The target is a deacetylase PdaC domain-containing protein from Xanthomonadaceae. Its binding site consists mainly of β-strands and the loops around them, and the binder is a helical miniprotein of 70 residues. All structures and outcomes described here are computed, and none has been tested by experiment.

Target sequence: MNRLVWGSSAAAVLLLALAGCKQDEQAVPATPAAEPVQAPVAAAPAAAELSDVIENTPSYVIGISYPPAAAKYPGLAAALSEYAGHAKADLLKSVSELGNDKPTAPYELSLAFDMLVETPAVVAVSADGSSYTGGAHGQPLVARFVWLPEQQRLLKAEDLVASAKGWQAISDFTEDKLLEQATVRAQGEDMSPEEQQAQVRNLSKMIDEGTAADATNFSQFQPVMDAAGKISALRFVFPPYQVGPYSDGTQTVDVPAAVLLPHVAADYRGLFAHP

Starting binder sequence: MDNRRKLQLRILEELLKQLEEAIEKGDDEGAESAIKVIRRMMAAARREDPDDEELKKLEEELEDIEAEAE

A model of the two together, with the target as the first chain:
């Protein structure tokens, strides 16, 4: 009968998958991606609607949830699927490295996408989750996707602000706000004033580095909308470790449109509220 | 309810089923592993919404399962 291809196939498939072919192919410096040419990945997300995933095995749990409305925007849906696919592949790679060993606790990927904004001009989705492969806590997953339906593209930081002067202004604004936030947090702790100042000084180096004037430090952002459907601020999102230790969590700074507009590329100025 | 919360609750429900199955089969290592994931996820979910009634029901279910196993 159907002699449980699961048992035999799973073992054989795992052994064949672990035969080093995939790892050897990835170790080959010349062509890791040439082959799968990315076309298969792109095609799969475009062909299939976003479907929630819950996979529960003795070695791992994977949970991925999508906002249903994202299916209306195929380019956005493809970006979400690609992000989730990479996170899942990384988790499964860690599981495969256990071989036949059982982990002390199951590995876990938990990734939720949520619709933050849906207007004719601007659609924004958050990705928030964690990937646990042992240790005291999971690795945070934090991303933001801003889709422009009329332009059929994701809004990227480097396209939004192209000038070094613009990034310096954003850097200065965000650094000032994050230092203020760090000072307020230190005052809320049971510490002497000297200890509070020492804590803020220690954090100031991380903040300075994490907000350095470069688009790569500001790649995660979401729009804050006014009642007229215009962007009144961009909320820049700094995952754990970028501007503080893991225990400080994800931090954000709202940069008002007034600060941004002198530096926003002409193609995107119409998205923003004007004072 | 947002999608993150829905996902958290769905995963917890599935893990509680896995825990019950492990206990029923006498798989102590599987049960212990499931409890660790469940507790980690419940702590995170509780921090995000301390008054979630659906989470409270699942936390009570875990306590009942643990009491019966001990």
């Amino acid at each position: 009968m159907n002699r449980l291809v699961w048992g035999s196939s799973a073992a054989a498939v795992l052994l064949l998958a672990l035969a080093g072919c995939k790892q050897d192919e990835q170790a080959v410096p010349a062509t890791p991606a040439a082959e799968p040419v990315q076309a298969p990945v792109a095609a799969a997300p475009a062909a299939a609607e976003l479907s929630d995933v819950i996979e529960n095995t003795p070695s791992y749990v994977i949970g991925i949830s999508y906002p249903p409305a994202a299916a209306k925007y195929p380019g956005l849906a493809a970006a979400l699927s690609e992000y989730a696919g990479h996170a899942k592949a990384d988790l499964l790679k860690s599981v495969s490295e256990l071989g036949n060993d059982k982990p002390t606790a199951p590995y876990e990927l938990s990734l939720a996408f949520d619709m933050l904004v849906e207007t004719p001009a601007v659609v924004a989705v958050s990705a928030d989750g964690s990937s646990y492969t042992g240790g005291a806590h999971g690795q945070p997953l934090v991303a933001r996707f801003v889709w422009l339906p009329e332009q059929q593209r994701l809004l990227k930081a480097e396209d939004l602000v192209a000038s070094a002067k613009g990034w310096q202004a954003i850097s200065d604004f965000t650094e000032d706000k994050l230092l203020e936030q760090a000072t307020v947090r230190a005052q809320g702790e049971d510490m002497s004033p000297e200890e509070q100042q020492a804590q803020v000084r220690n954090l100031s180096k991380m903040i300075d580095e994490g907000t350095a004037a470069d688009a790569t430090n500001f790649s995660q952002f979401q729009p804050v909308m006014d009642a007229a459907g215009k962007i009144s601020a961009l909320r820049f999102v700094f995952p754990p470790y970028q501007v503080g230790p893991y225990s400080d969590g994800t931090q954000t700074v709202d940069v008002p449109a007034a600060v941004l507009l002198p530096h926003v590329a002409a193609d995107y100025r119409g998205l923003f509220a004007h004072p | 309810m947002d999608n993150r919360r829905k996902l958290q609750l769905r995963i917890l429900e599935e893990l509680l089923k896995q825990l019950e199955e492990a206990i029923e089969k006498g798989d102590d290592e599987g049960a212990e592993s499931a409890i660790k994931v469940i507790r980690r996820m419940m702590a995170a979910a509780r921090r995000e919404d301390p008054d979630d009634e659906e989470l409270k029901k699942l936390e009570e279910e875990l306590e009942d399962i643990e009491a019966e196993a001990e």

Initially, binder helix 1 lies across the strands, while helix 2 meets target P106, E108 and Y132. Each step edits the working design, meaning the best binder so far.

The L7F/R10D variant, set against the starting design, is predicted to be a far weaker binder. On helix 1, L7 rests against target G63, I64, S65, L111 and A112, and R10 forms a salt bridge with target D52. The variant cannot be placed reliably. Phenylalanine may crowd the strands and aspartate may repel D52, but the two effects cannot be separated.

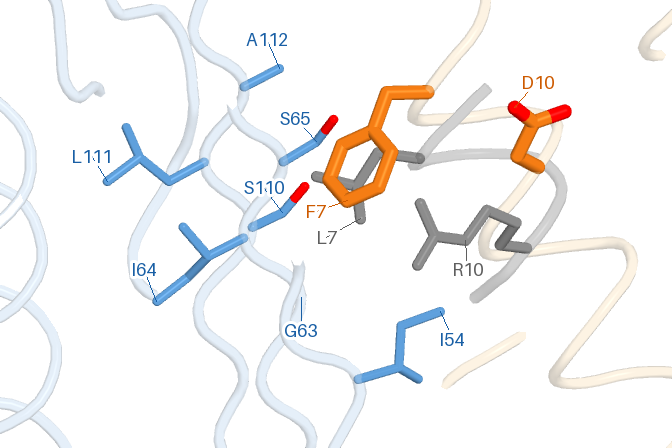
L7F/R10D near target I54, G63 and A112, with old side chains in gray, new ones in orange and target residues in blue. In every panel, a dashed line is a polar contact in that particular model; a bond that most other predictions lack is treated as absent in the text.

From what the model says, L7A likely diminishes binding greatly. No dependable binding mode remains. Alanine suits a helix, so the probable cause is the loss of leucine's nonpolar bulk against the strands.

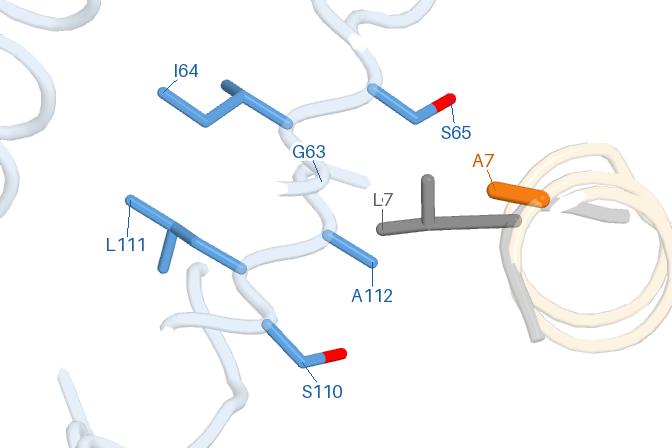
L7A laid onto the earlier pose, beside target G63, L111 and A112.

The binder bearing N3L/E14A underperforms the working design in the prediction. Leucine cannot make the hydrogen bond from binder N3 to the target F113 backbone, and alanine offers target I54 less surface than E14 does. Either loss could matter, and the variant's placement is uncertain.

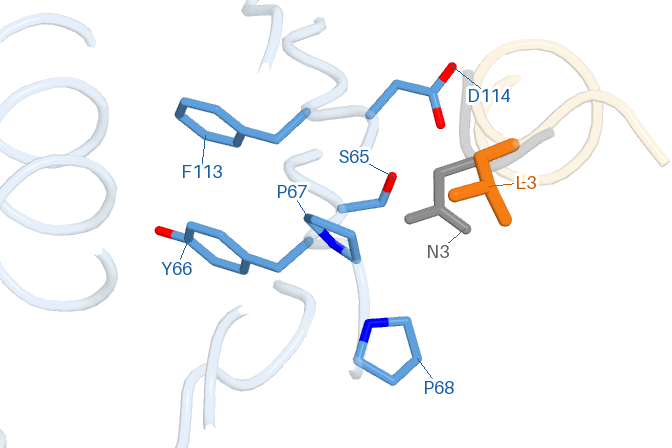
N3L near target S65, F113 and D114.

With N3E/E14V in place, the target is predicted to be engaged better than by the working design, and both edits are kept. V14 preserves the contact with target I54, plausibly suiting that nonpolar side chain better than glutamate. E3 gives up the backbone hydrogen bond and lies against the like-charged target D114, which does not explain a gain. Binder L7 also trades target S65 for S110.

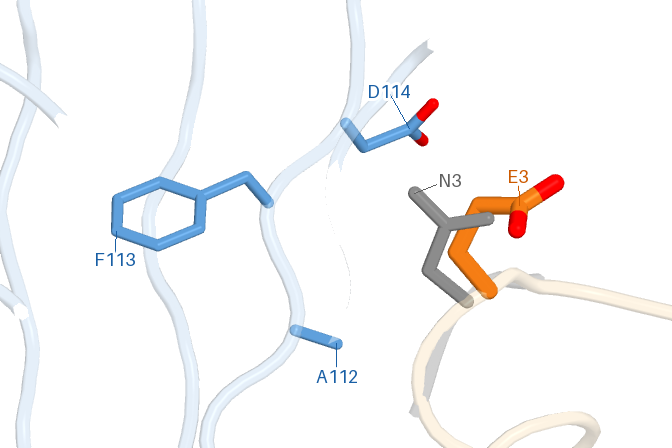
N3E beside target F113 and D114, with the old binder laid onto the new pose.

The L7Y variant is a far weaker binder than the working design in the model. Leucine's fit against target G63, I64 and S110 to A112 gives way to no clear docking arrangement. Since alanine also fares poorly, this spot seems to need a medium-sized aliphatic side chain.

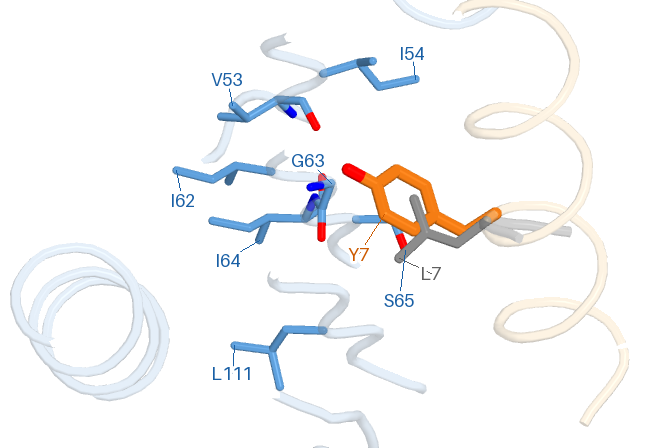
L7Y laid onto the earlier pose, near target I54, G63 and L111.

According to the model, A44E likely enhances binding, and it is carried forward. A44, on helix 2, has no lasting contact, whereas glutamate reaches target S130 with a hydrogen bond. Binder R4 also gains contacts with target S110 and D128. These additions apparently outweigh the nearby negative charge of target E108.

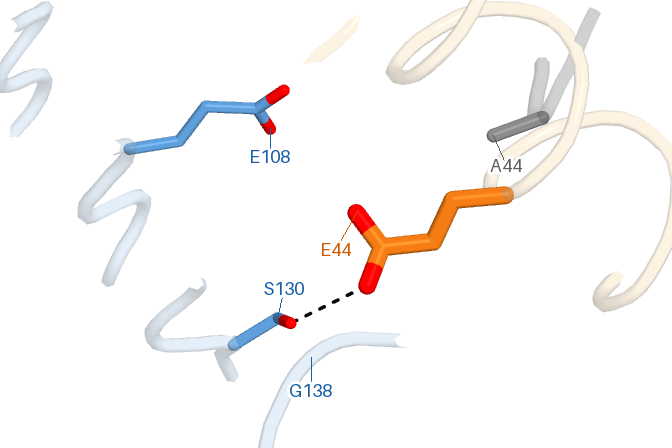
A44E with target E108, S130 and G138.

The binder bearing R4F/Q8R is predicted to outperform the working design, and replaces it. On helix 1, F4 gives up arginine's hydrogen bond to target S110 but lies over S110, D128 and G129, where the glycine may leave room for a flat ring. R8 only grazes S110, while Q8 had no regular partner. Binder I11 gains target I54, and the E44 hydrogen bond moves to the target G138 backbone. Neither edit can be credited alone.

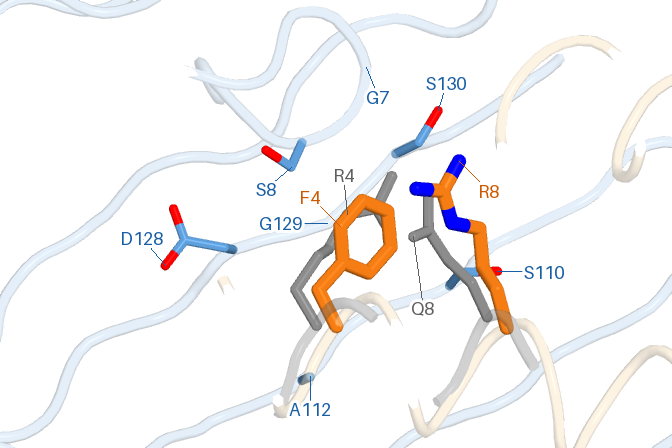
R4F/Q8R with target S110, D128 and G129.

With E3Y/E44Y in place, modelled engagement is far worse than with the working design. Y3 still touches target D114, but Y44 loses the hydrogen bond to target G138 and finds no substitute, and binder L15 leaves target V61. Removing like-charge pairings evidently does not guarantee a gain.

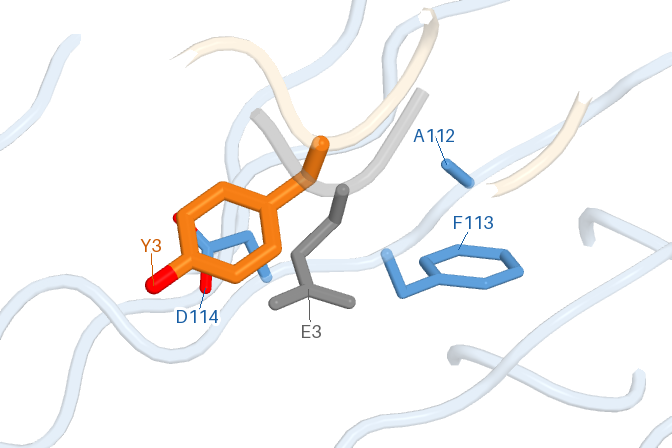
E3Y beside target A112, F113 and D114.

The E3V variant, set against the working design, is expected to bind far more weakly. Valine keeps the contact with target D114, and binder R40 even gains a hydrogen bond to the target P106 backbone, so the contacts do not explain the result. One possibility is that glutamate stabilizes the start of helix 1, where negative charge is generally favorable.

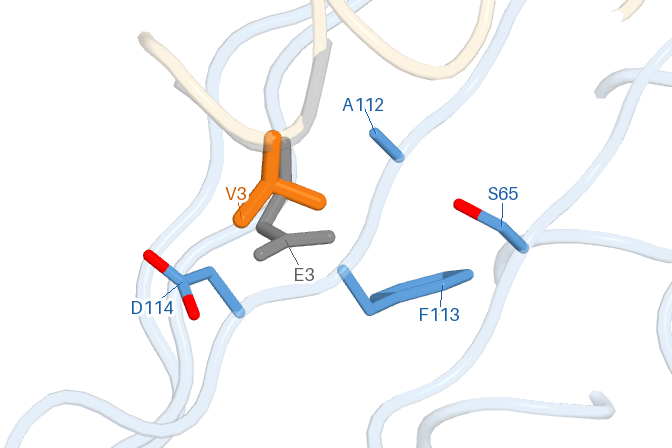
E3V beside target F113 and D114.

The model suggests that M1V/R40Y likely diminishes binding. At the binder's N terminus, M1 leans on target D128, whereas V1 only brushes target D114. Y40 on helix 2 keeps target Y132 and adds H137 and a hydrogen bond to the G138 backbone, but forfeits the salt bridge to target E108. The binder shifts, losing helix 1 packing against target I54 and N56, which the new contacts may not repay.

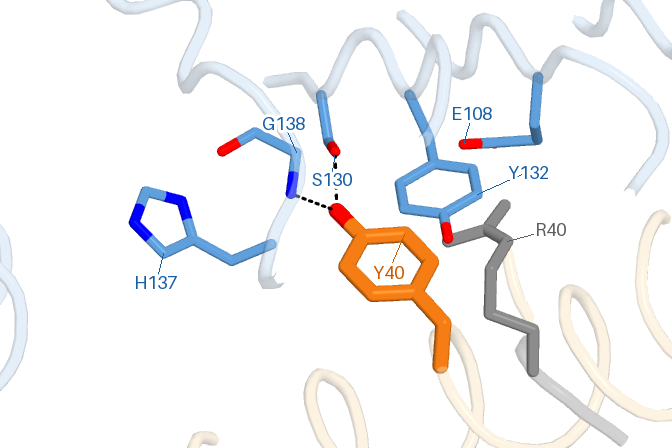
R40Y among target E108, Y132, H137 and G138.

The binder bearing S33I/V37G outperforms the working design in the computation, and both helix 2 edits are retained. I33 exchanges serine's hydrogen bond to the target P58 backbone for packing against target loop residues K102, A105 and P106. V37 rested on target V61 and P106, while glycine only skims the loop. Helix 1 contacts rearrange too, with I11 moving from target I54 to V61 and S110. Adding bulk at one position and removing it a turn later may seat the helices better.

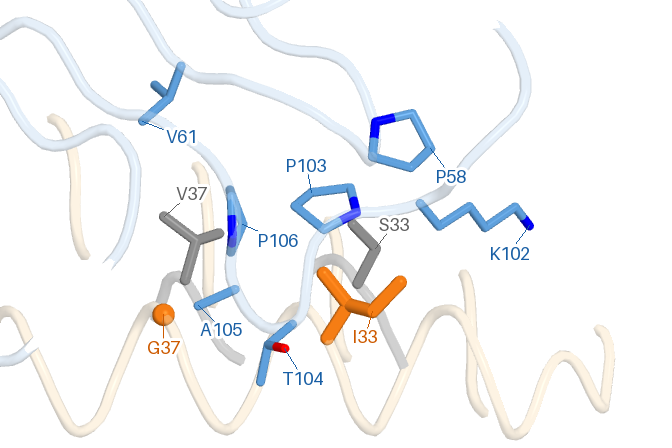
S33I/V37G with target P58, V61, K102, A105 and P106.

With Q18M/D52S in place, the target is predicted to be engaged about as well as by the working design, which stays unchanged. On helix 1, methionine replaces hydrogen bonds to target N56 and the T57 backbone with packing on N56 and P58. Binder position 52, in a loop, stays off the interface. Binder R8 gains a salt bridge to target E108 while V14 and L15 lose packing, so the changes may cancel.

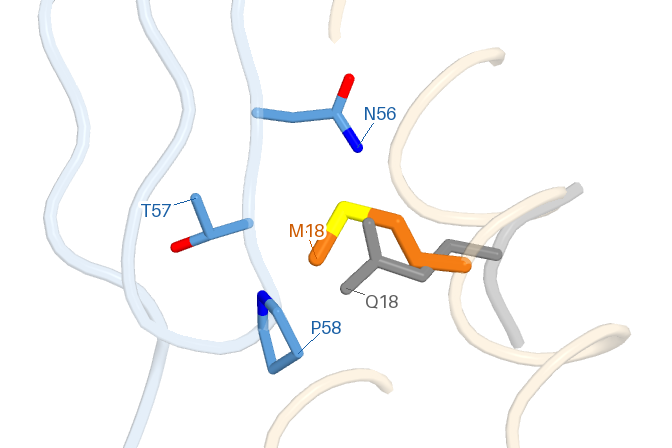
Q18M beside target N56, T57 and P58.

The G37F variant is a far weaker predicted binder than the working design. Where glycine hardly meets the target, the ring contacts target S59, Y60, V61 and P106. The binder shifts, and I11, V14 and Q18 lose contacts with target S110, N56 and T57, respectively. Although other contacts form, the ring probably acts as a wedge.

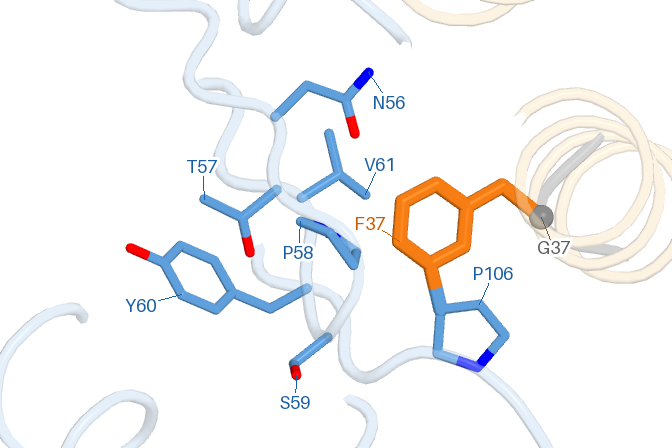
G37F near target S59, Y60, V61 and P106, with the old binder laid onto the new pose.

From what the model says, L7K/R40N likely weakens binding sharply. The variant has no trustworthy placement. Lysine puts a charge where leucine packs against the strands, and asparagine cannot form the salt bridge to target E108. Either could be responsible.

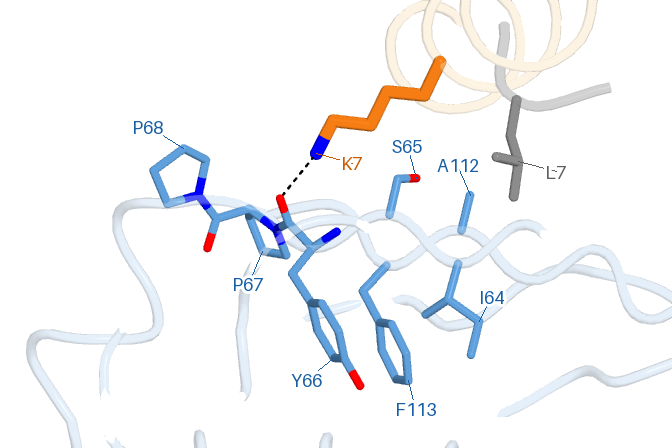
L7K near target I64, S65 and A112.

The binder bearing Q18M/E60R performs much like the working design in the prediction and is not adopted. Position 60, on helix 3, makes no steady contact before or after. M18 again swaps hydrogen bonds for packing on target N56 and P58, while binder V14 and L15 lose target I54 and V61. The trade appears roughly even.

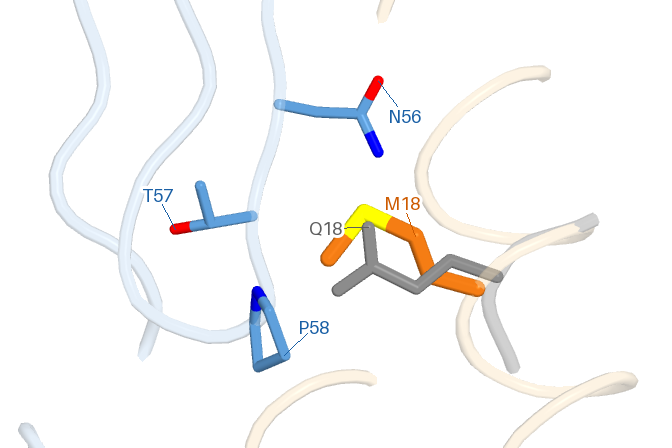
Q18M with target N56, T57 and P58.

With G30W/E59R in place, computed engagement is about the same, and the working design stands. Unlike glycine, W30 on helix 2 reaches target P58, S59, K102 and P103, while binder position 59 on helix 3 remains out of contact. Binder I33 gains target T104, but K36 loses it and V14 loses target I54, perhaps offsetting the added surface.

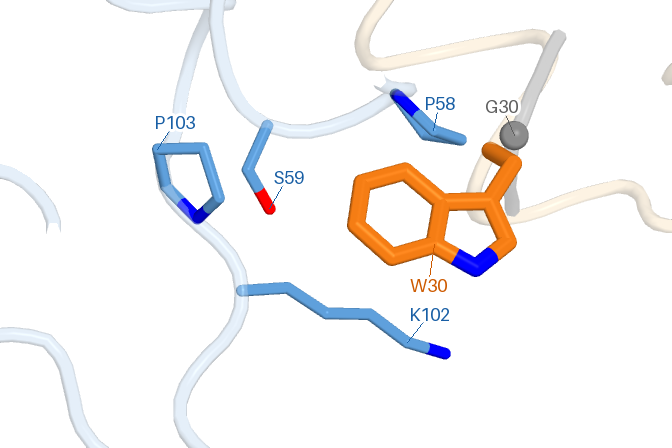
G30W among target P58, S59, K102 and P103.

The best design overall carries N3E/R4F/Q8R/E14V/S33I/V37G/A44E. It is predicted to bind far better than the start, with a confidently modelled interface.

Final binder sequence: MDEFRKLRLRILEVLLKQLEEAIEKGDDEGAEIAIKGIRRMMAEARREDPDDEELKKLEEELEDIEAEAE

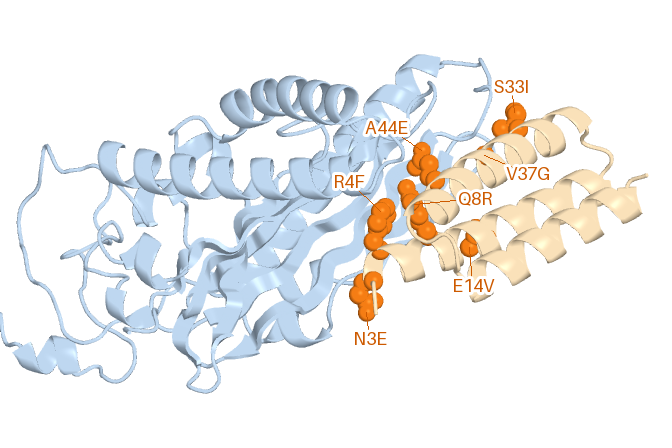
The final complex, with the target in pale blue, the binder in pale orange and side chains that differ from the start as orange spheres.

Against this target, the predictions favor a nonpolar helix 1 face, made of F4, L7, I11, V14 and L15, laid across the strands. Position 7 prefers leucine to both alanine and tyrosine. At the ends of this face, position 3 favors glutamate despite the neighboring target D114, and position 18 accepts either hydrogen-bonding glutamine or nonpolar methionine.

On helix 2, they favor isoleucine at 33 paired with glycine at 37 against the target's K102 to P106 loop, arginine at 40 for target E108, and glutamate at 44 to reach the target G138 backbone. They argue against valine at 3 and a bulky ring at 37 and, from paired edits only, against a charge at 7 or the loss of R40 or E44. Extra contact alone brings no expected benefit when it disturbs the seating of helix 1.